Researcher: The target is a dATP/dGTP diphosphohydrolase MazZ domain-containing protein from Bacteroidota, possibly just one domain of it.

Target sequence: MNKNQFETITKWQDRVFTKATPLSCINHLEEEVKELKTDVEQGKYSYDEIADCFLLLFAVCNKCGLEYEDVVAAIDAKMQVNYKRQWGQANEKGYVKHVVRPEEGA

Starting minibinder sequence: NERAEMRAQIIAQIIDYFLSNQADSVPKFSEEAKKTWSILSSTSDDIKKAMKNGDAELTEKLANEAIKTFHKLIRLLN

In silico complex, binder last:
Amino acid sequence: MNKNQFETITKWQDRVFTKATPLSCINHLEEEVKELKTDVEQGKYSYDEIADCFLLLFAVCNKCGLEYEDVVAAIDAKMQVNYKRQWGQANEKGYVKHVVRPEEGA
Amino acid sequence: NERAEMRAQIIAQIIDYFLSNQADSVPKFSEEAKKTWSILSSTSDDIKKAMKNGDAELTEKLANEAIKTFHKLIRLLN
Repeated sequence: MNKNQFETITKWQDRVFTKATPLSCINHLEEEVKELKTDVEQGKYSYDEIADCFLLLFAVCNKCGLEYEDVVAAIDAKMQVNYKRQWGQANEKGYVKHVVRPEEGA
Repeated sequence: NERAEMRAQIIAQIIDYFLSNQADSVPKFSEEAKKTWSILSSTSDDIKKAMKNGDAELTEKLANEAIKTFHKLIRLLN
């Protein structure tokens, strides 16, 4: 998703849902997630329900005043931490060395 | 104004989360990244002060600066 797509979506949301708040968007998202969970429990996977969840999260961000670059910053901040943590766990060097005979002996 | 205040509070939380969790990586940063980190850290402190003082105009200005500095730092780290 890019900046233009985000702004098109949030402008439409502002025009249509003039009374929405961060809390009302969260309440709506909670209902949508429950529907998605029920479908997944039954082996059903619906991309339109998945898309609705993304759109509702964008609405929450929008109603909090977040712009595209702010949303990107939040995601990037989390990913930088995730990359580091995953590296520390998997790259405890001695751990890979201790599995030294993987397949080949590794 | 309420939206702007919510935005600034959220931005401050994003930056604090990042700074708190990446501080031990700073010694490995390039010199330009270290300078950018210092600017970001100082801006984060200034946002908190501006919010506490109720200075909405300065708070919004500083939030914008923090987001720009953060993205610059991410580019320097990649």

Modeller: Every structure and binding effect discussed here is a computed prediction, not a measurement.

Researcher: Does the binder swap S25D hurt or help binding?

Modeller: Neither, as predicted, so the starting design remains the parent sequence. S25, on the binder's first helix, only grazes target K84, whereas aspartate forms a salt bridge with it. That lysine already pairs with binder D24, which may be why another acid adds little.

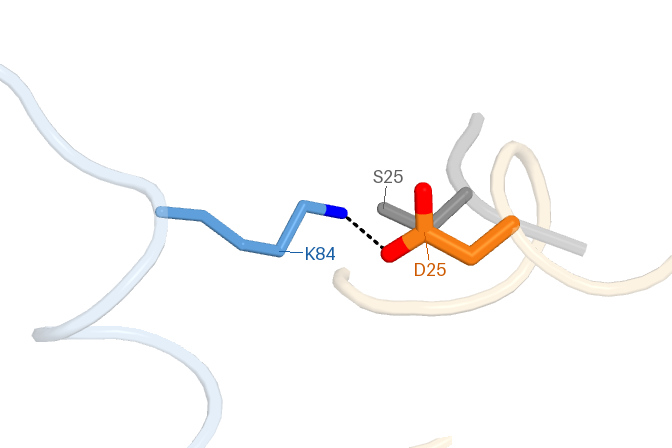
S25D beside target K84, with the old side chain gray, the new one orange and target residues blue, as in all the close-ups. Only one of the repeated predictions is pictured each time, with dashes for its possible hydrogen bonds; some don't hold up in repeat predictions, and the text doesn't count them.

Researcher: Is the I14T variant a stronger binder than the parent sequence?

Modeller: No, it is predicted to be weaker, and is dropped. Both side chains rest against target A74 from the first helix, but binder Y17 loses its contact with target A77. Threonine is smaller and more polar than isoleucine, so it probably covers this nonpolar patch less well.

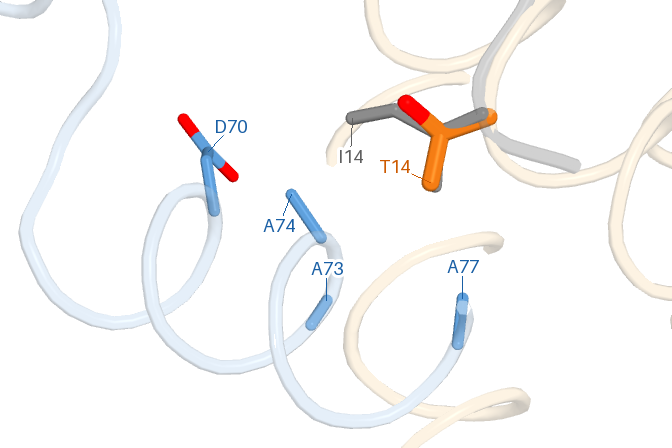
I14T with target D70, A73, A74 and A77.

Researcher: Which way does affinity move with R3D+N21S?

Modeller: Sharply downward in the prediction, so neither swap is kept. In the parent sequence, R3 at the start of the first helix forms a salt bridge with target D14 and lies against K63 and G65, despite sharing K63's charge. Farther along, binder N21 touches target V81 and makes a backbone hydrogen bond with K84.

The variant cannot be placed reliably on the target, so its contacts are unknown. An aspartate facing D14 could repel it, but either swap or both may be responsible.

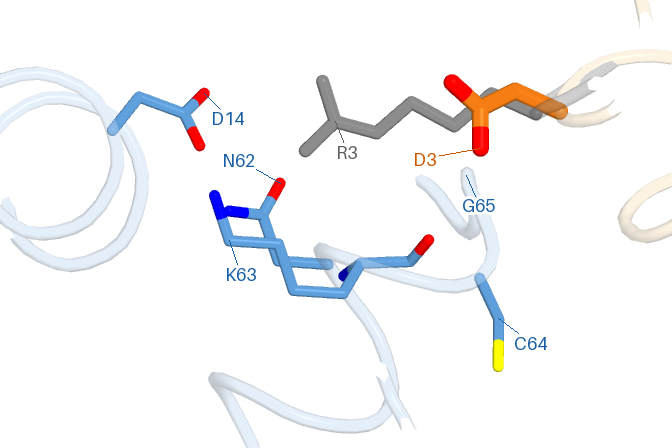
R3D, with the variant laid onto the parent sequence's pose, near target D14, N62, K63, C64 and G65.

Researcher: What's the likely effect of I14L?

Modeller: Likely no real change in binding, and the parent sequence stays. Leucine keeps the contact with target A74 and also reaches A73. Binder Y17 again leaves target A77, so that loss alone hardly explains the threonine result. I infer that position 14 needs nonpolar bulk more than a particular shape.

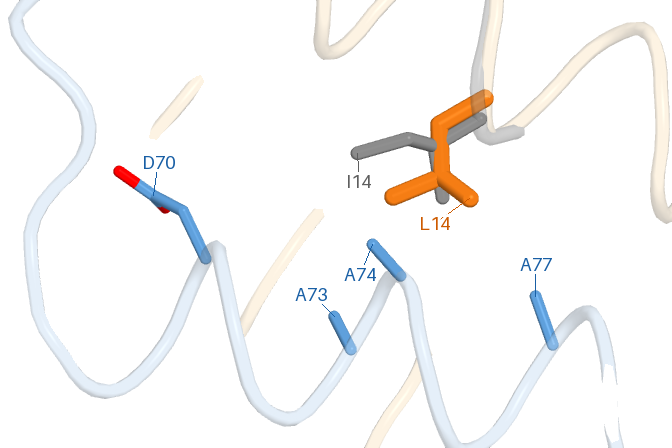
I14L with target D70, A73, A74 and A77.

Researcher: Does R3L+Y17D loosen the binder's hold?

Modeller: Yes, the modelled hold is reduced, and the pair is discarded. Leucine at binder position 3 lies against target C64 and G65 but gives up the salt bridge with D14. Y17, on the same helix, rests on target A77, K78 and V81 and hydrogen-bonds to K78, while the short aspartate keeps no lasting contact. Losing either the charge pair or the ring could be costly, and this step cannot separate them.

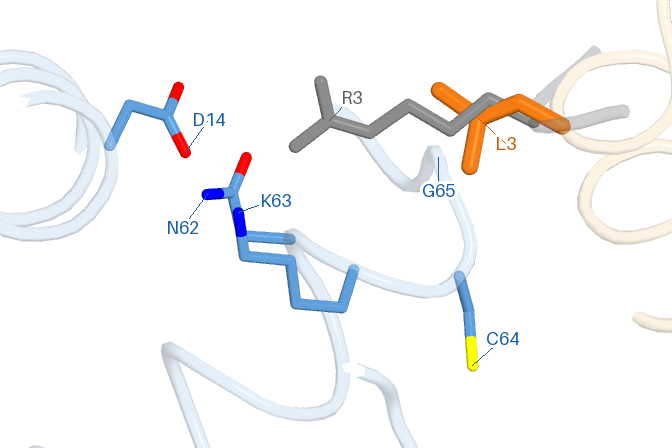
R3L with target D14, N62, K63, C64 and G65.

Researcher: Does Y17W+I74T help or hurt?

Modeller: Neither, by the prediction, so we keep the parent sequence. Tryptophan still covers target K78 and V81, without tyrosine's hydrogen bond or its contact with A77. On the binder's third helix, position 74 trades a nonpolar contact with target Q80 for a hydrogen bond to it. Binder Q22 also picks up target V81. Another aromatic ring seems acceptable at 17, though the swaps could be offsetting each other.

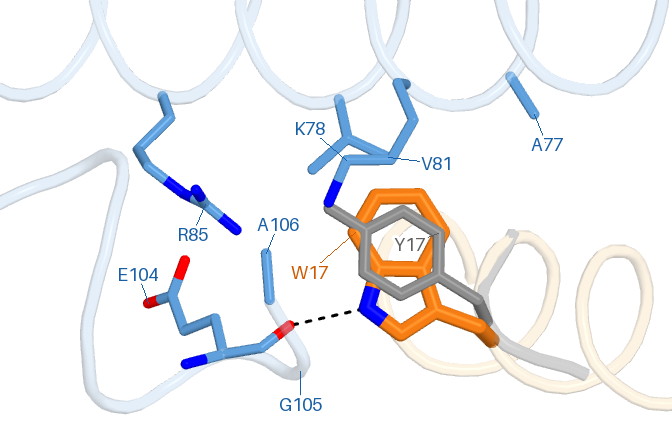
Y17W with nearby target residues, including A77, K78, V81 and R85.

Researcher: Does H71A make a stronger binder?

Modeller: No, the computed binding is equivalent, and the swap is not adopted. H71, on the third helix, hydrogen-bonds to the side chain and backbone of target E69 and touches V72 and A73. Alanine loses all of this, while binder I74 gains a contact with target D76. Hydrogen bonds at a surface compete with water, so these may be worth less than they look.

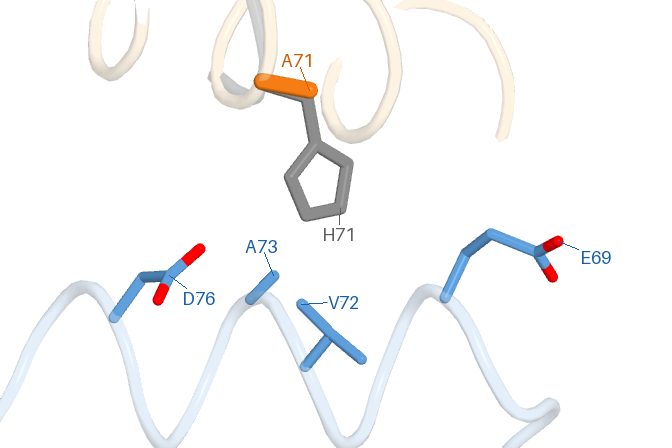
H71A with target E69, V72, A73 and D76.

Researcher: Where does affinity go with I67A?

Modeller: Predicted affinity falls steeply, so isoleucine stays. I67 sits a turn before H71 and presses against target E69 and D70, whereas alanine only brushes D70. Binder F70 also loses target D76, although binder I74 gains it. Even acidic residues have carbon atoms to pack against, and the isoleucine probably fills a space there that supports the third helix.

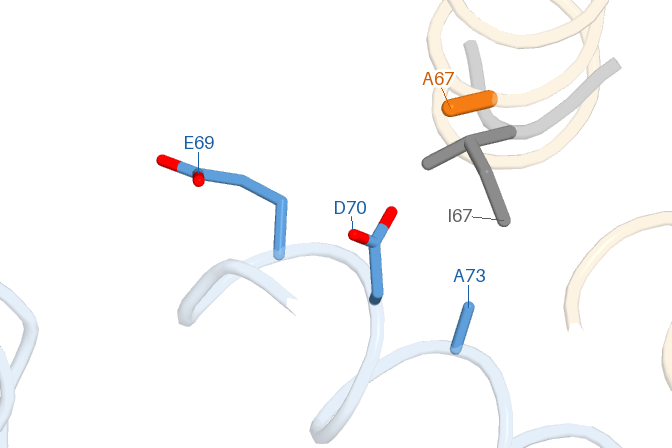
I67A with target E69, D70 and A73.

Researcher: What should we expect from F18S?

Modeller: Likely a loss in binding, and it is not carried forward. The ring of F18, on the first helix, lies across target A77 and Q80, while serine scarcely reaches A77. Binder N21 and D24 also lose their backbone hydrogen bond and salt bridge with target K84. This suggests that the ring both covers the target and steadies the following stretch of helix.

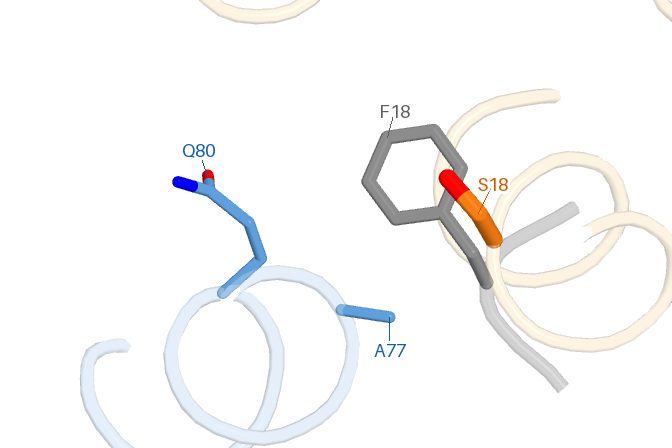
F18S with target A77 and Q80.

Researcher: Does I11M+I14V weaken the hold on the target?

Modeller: Yes, the predicted hold is weaker, so both swaps are dropped. On the first helix, methionine keeps I11's contact with target D70 and adds L66, and valine still meets target A74. Binder Q22 gains a hydrogen bond to the backbone of target Q80, but binder Y17 loses target A77 and binder I67 loses target D70. Valine being too small would fit the threonine and leucine results, yet methionine could equally be disturbing I67.

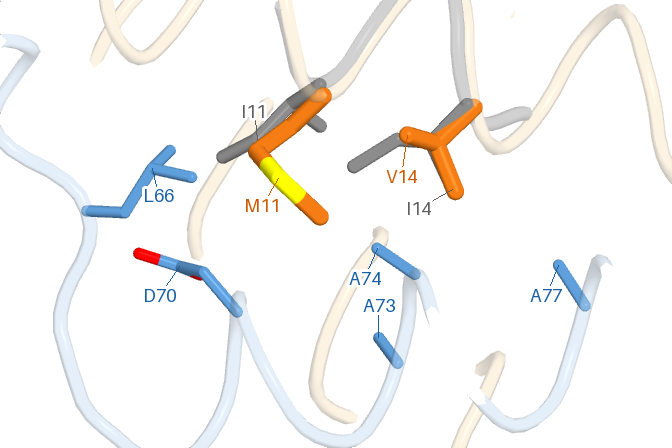
I11M+I14V with target L66, D70, A73, A74 and A77.

Researcher: Is Q22E helpful or harmful?

Modeller: Neither, in the model, and the parent sequence is unchanged. Q22, late in the first helix, leans on target Q80. Glutamate makes only glancing contact with target Q80, V81 and K84. No salt bridge appears despite the nearby lysine, so the charge seems to bring little.

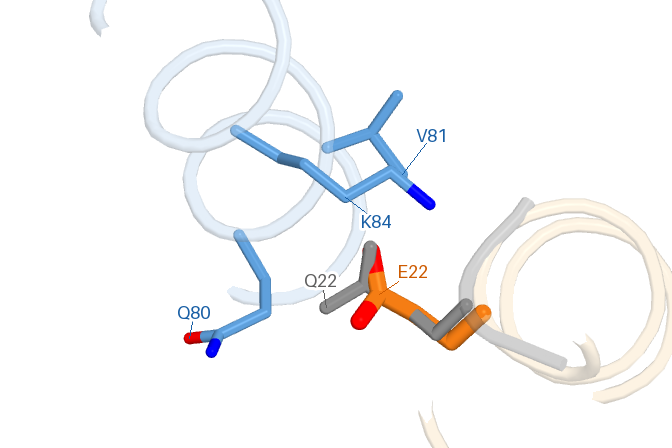
Q22E with target Q80, V81 and K84.

Researcher: Does the A66L variant bind more strongly than the parent sequence?

Modeller: Yes, it is predicted to be stronger, and it becomes the new parent sequence. Neither alanine nor leucine at this third-helix position makes sustained contact with the target, and binder Y17 loses target A77. The contacts don't explain the gain. Leucine might improve the binder's own packing next to I67, but that is conjecture.

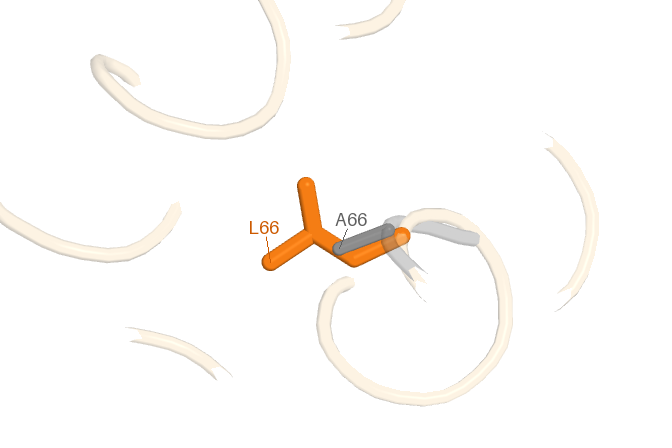
A66L, with no target residue close enough to be drawn.

Researcher: With L66 in place, which way does Y17F move affinity?

Modeller: Predicted affinity stays put, so the swap is not taken up at this step. In this parent sequence, tyrosine rests against target K78 and V81, and phenylalanine does the same. The hydroxyl appears dispensable as long as a ring covers the valine and the lysine's carbon chain.

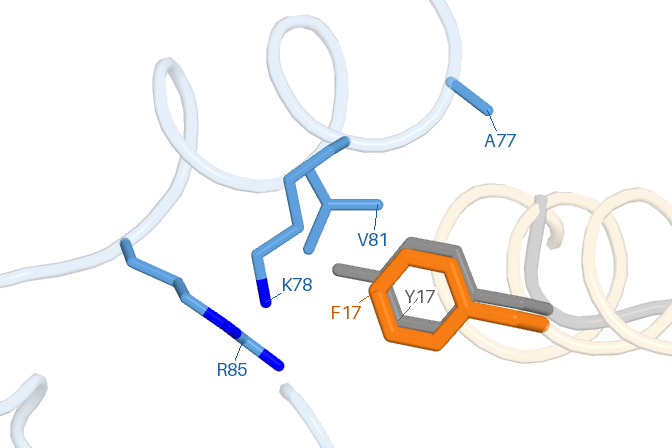
Y17F with target A77, K78, V81 and R85.

Researcher: What is the likely result of Y17F+Q22M?

Modeller: Likely a gain in binding, and both swaps join A66L in the parent sequence. The ring at 17 keeps target K78 and V81. Binder Q22 touches target Q80 and, in the A66L design, hydrogen-bonds to K84. Methionine instead lies against V81 and K84, and binder S25 also loses a hydrogen bond to that lysine.

Since Y17F alone makes no clear difference, methionine is the probable source of the gain, at least alongside F17. Its flexible, nonpolar chain may suit the valine and the lysine's stem better than glutamine or glutamate does.

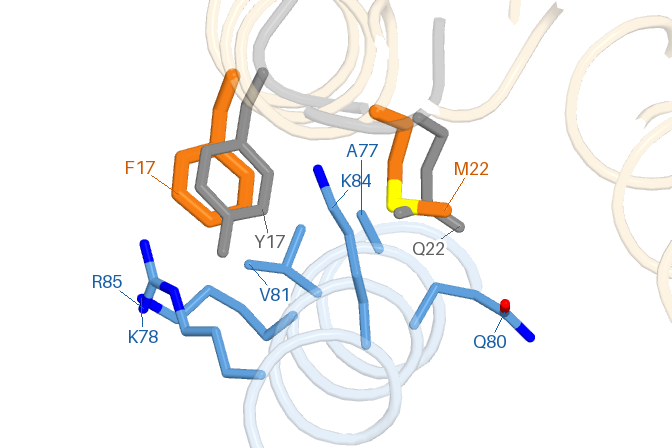
Y17F+Q22M with target A77, K78, Q80, V81, K84 and R85.

Researcher: Does S25D+I47F reduce the hold?

Modeller: No, the computed hold is about the same, and neither swap is kept. D25 again turns a faint contact with target K84 into a salt bridge, but binder D24 loses its own, so the lysine seems simply to change partners. Position 47, on the second helix, stays clear of the target with either residue. Binder F17 gains target A77 and binder I74 gains target D76, without evident benefit.

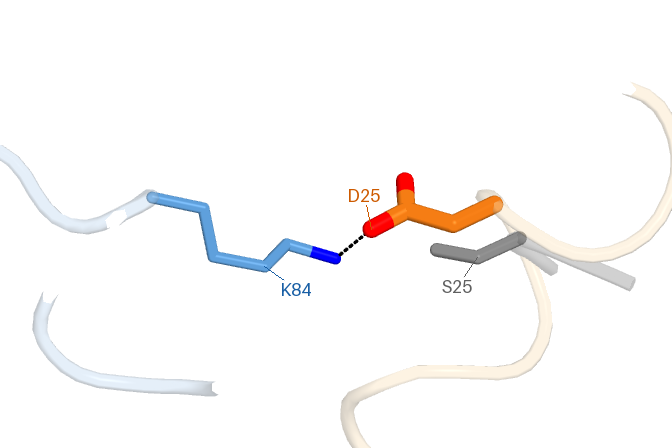
S25D with target K84.

Researcher: Does F29W hurt or help?

Modeller: Neither is predicted, so the parent sequence stands. Position 29 is in the binder loop after the first helix, and neither ring settles against the target, which fits the lack of an effect.

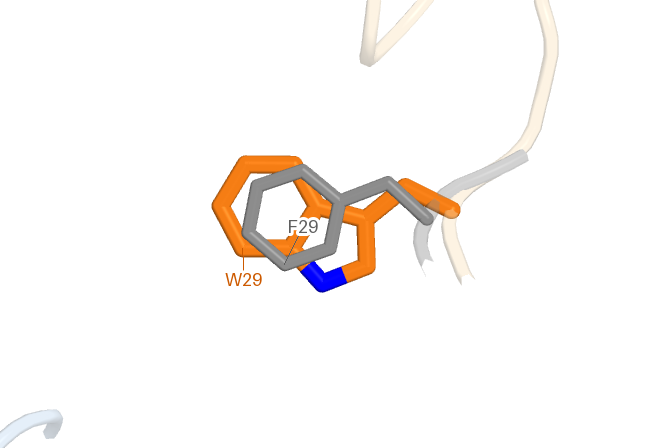
F29W, with no target residue close enough to be drawn.

Researcher: Which design comes out best overall?

Modeller: The one carrying A66L+Y17F+Q22M, which has a confidently modelled interface and is predicted to bind better than the start.

Final sequence: NERAEMRAQIIAQIIDFFLSNMADSVPKFSEEAKKTWSILSSTSDDIKKAMKNGDAELTEKLANELIKTFHKLIRLLN

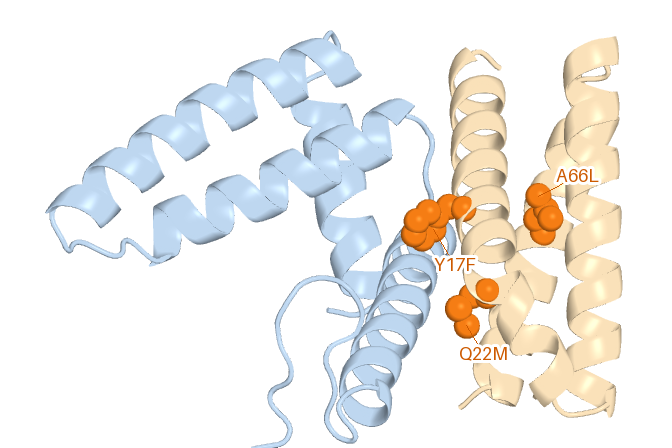
The final complex, with the target pale blue, the binder pale orange and the side chains that differ from the start as orange spheres.

Researcher: What does this target want from a binder?

Modeller: The predictions favor nonpolar side chains on the binder's first and third helices, covering the target from about C64 to K84. The clearest cases are isoleucine at binder position 67 against target E69 and D70, phenylalanine at 18 over A77 and Q80, and isoleucine or leucine at 14 on A74. They also favor an aromatic ring at 17 over K78 and V81, methionine at 22 against V81 and K84, and leucine at 66, which has no direct contact.

Binder R3, paired with target D14, and binder N21, next to target V81 and K84, are prudent to keep, though they change only in double swaps. Binder M6, R7, I10 and F70 also line the interface, but their importance is untested.

The predictions argue against small or polar replacements at binder positions 14, 18 and 67. They show little reward for extra acids near target K84, and little cost in giving up the hydrogen bonds of binder H71.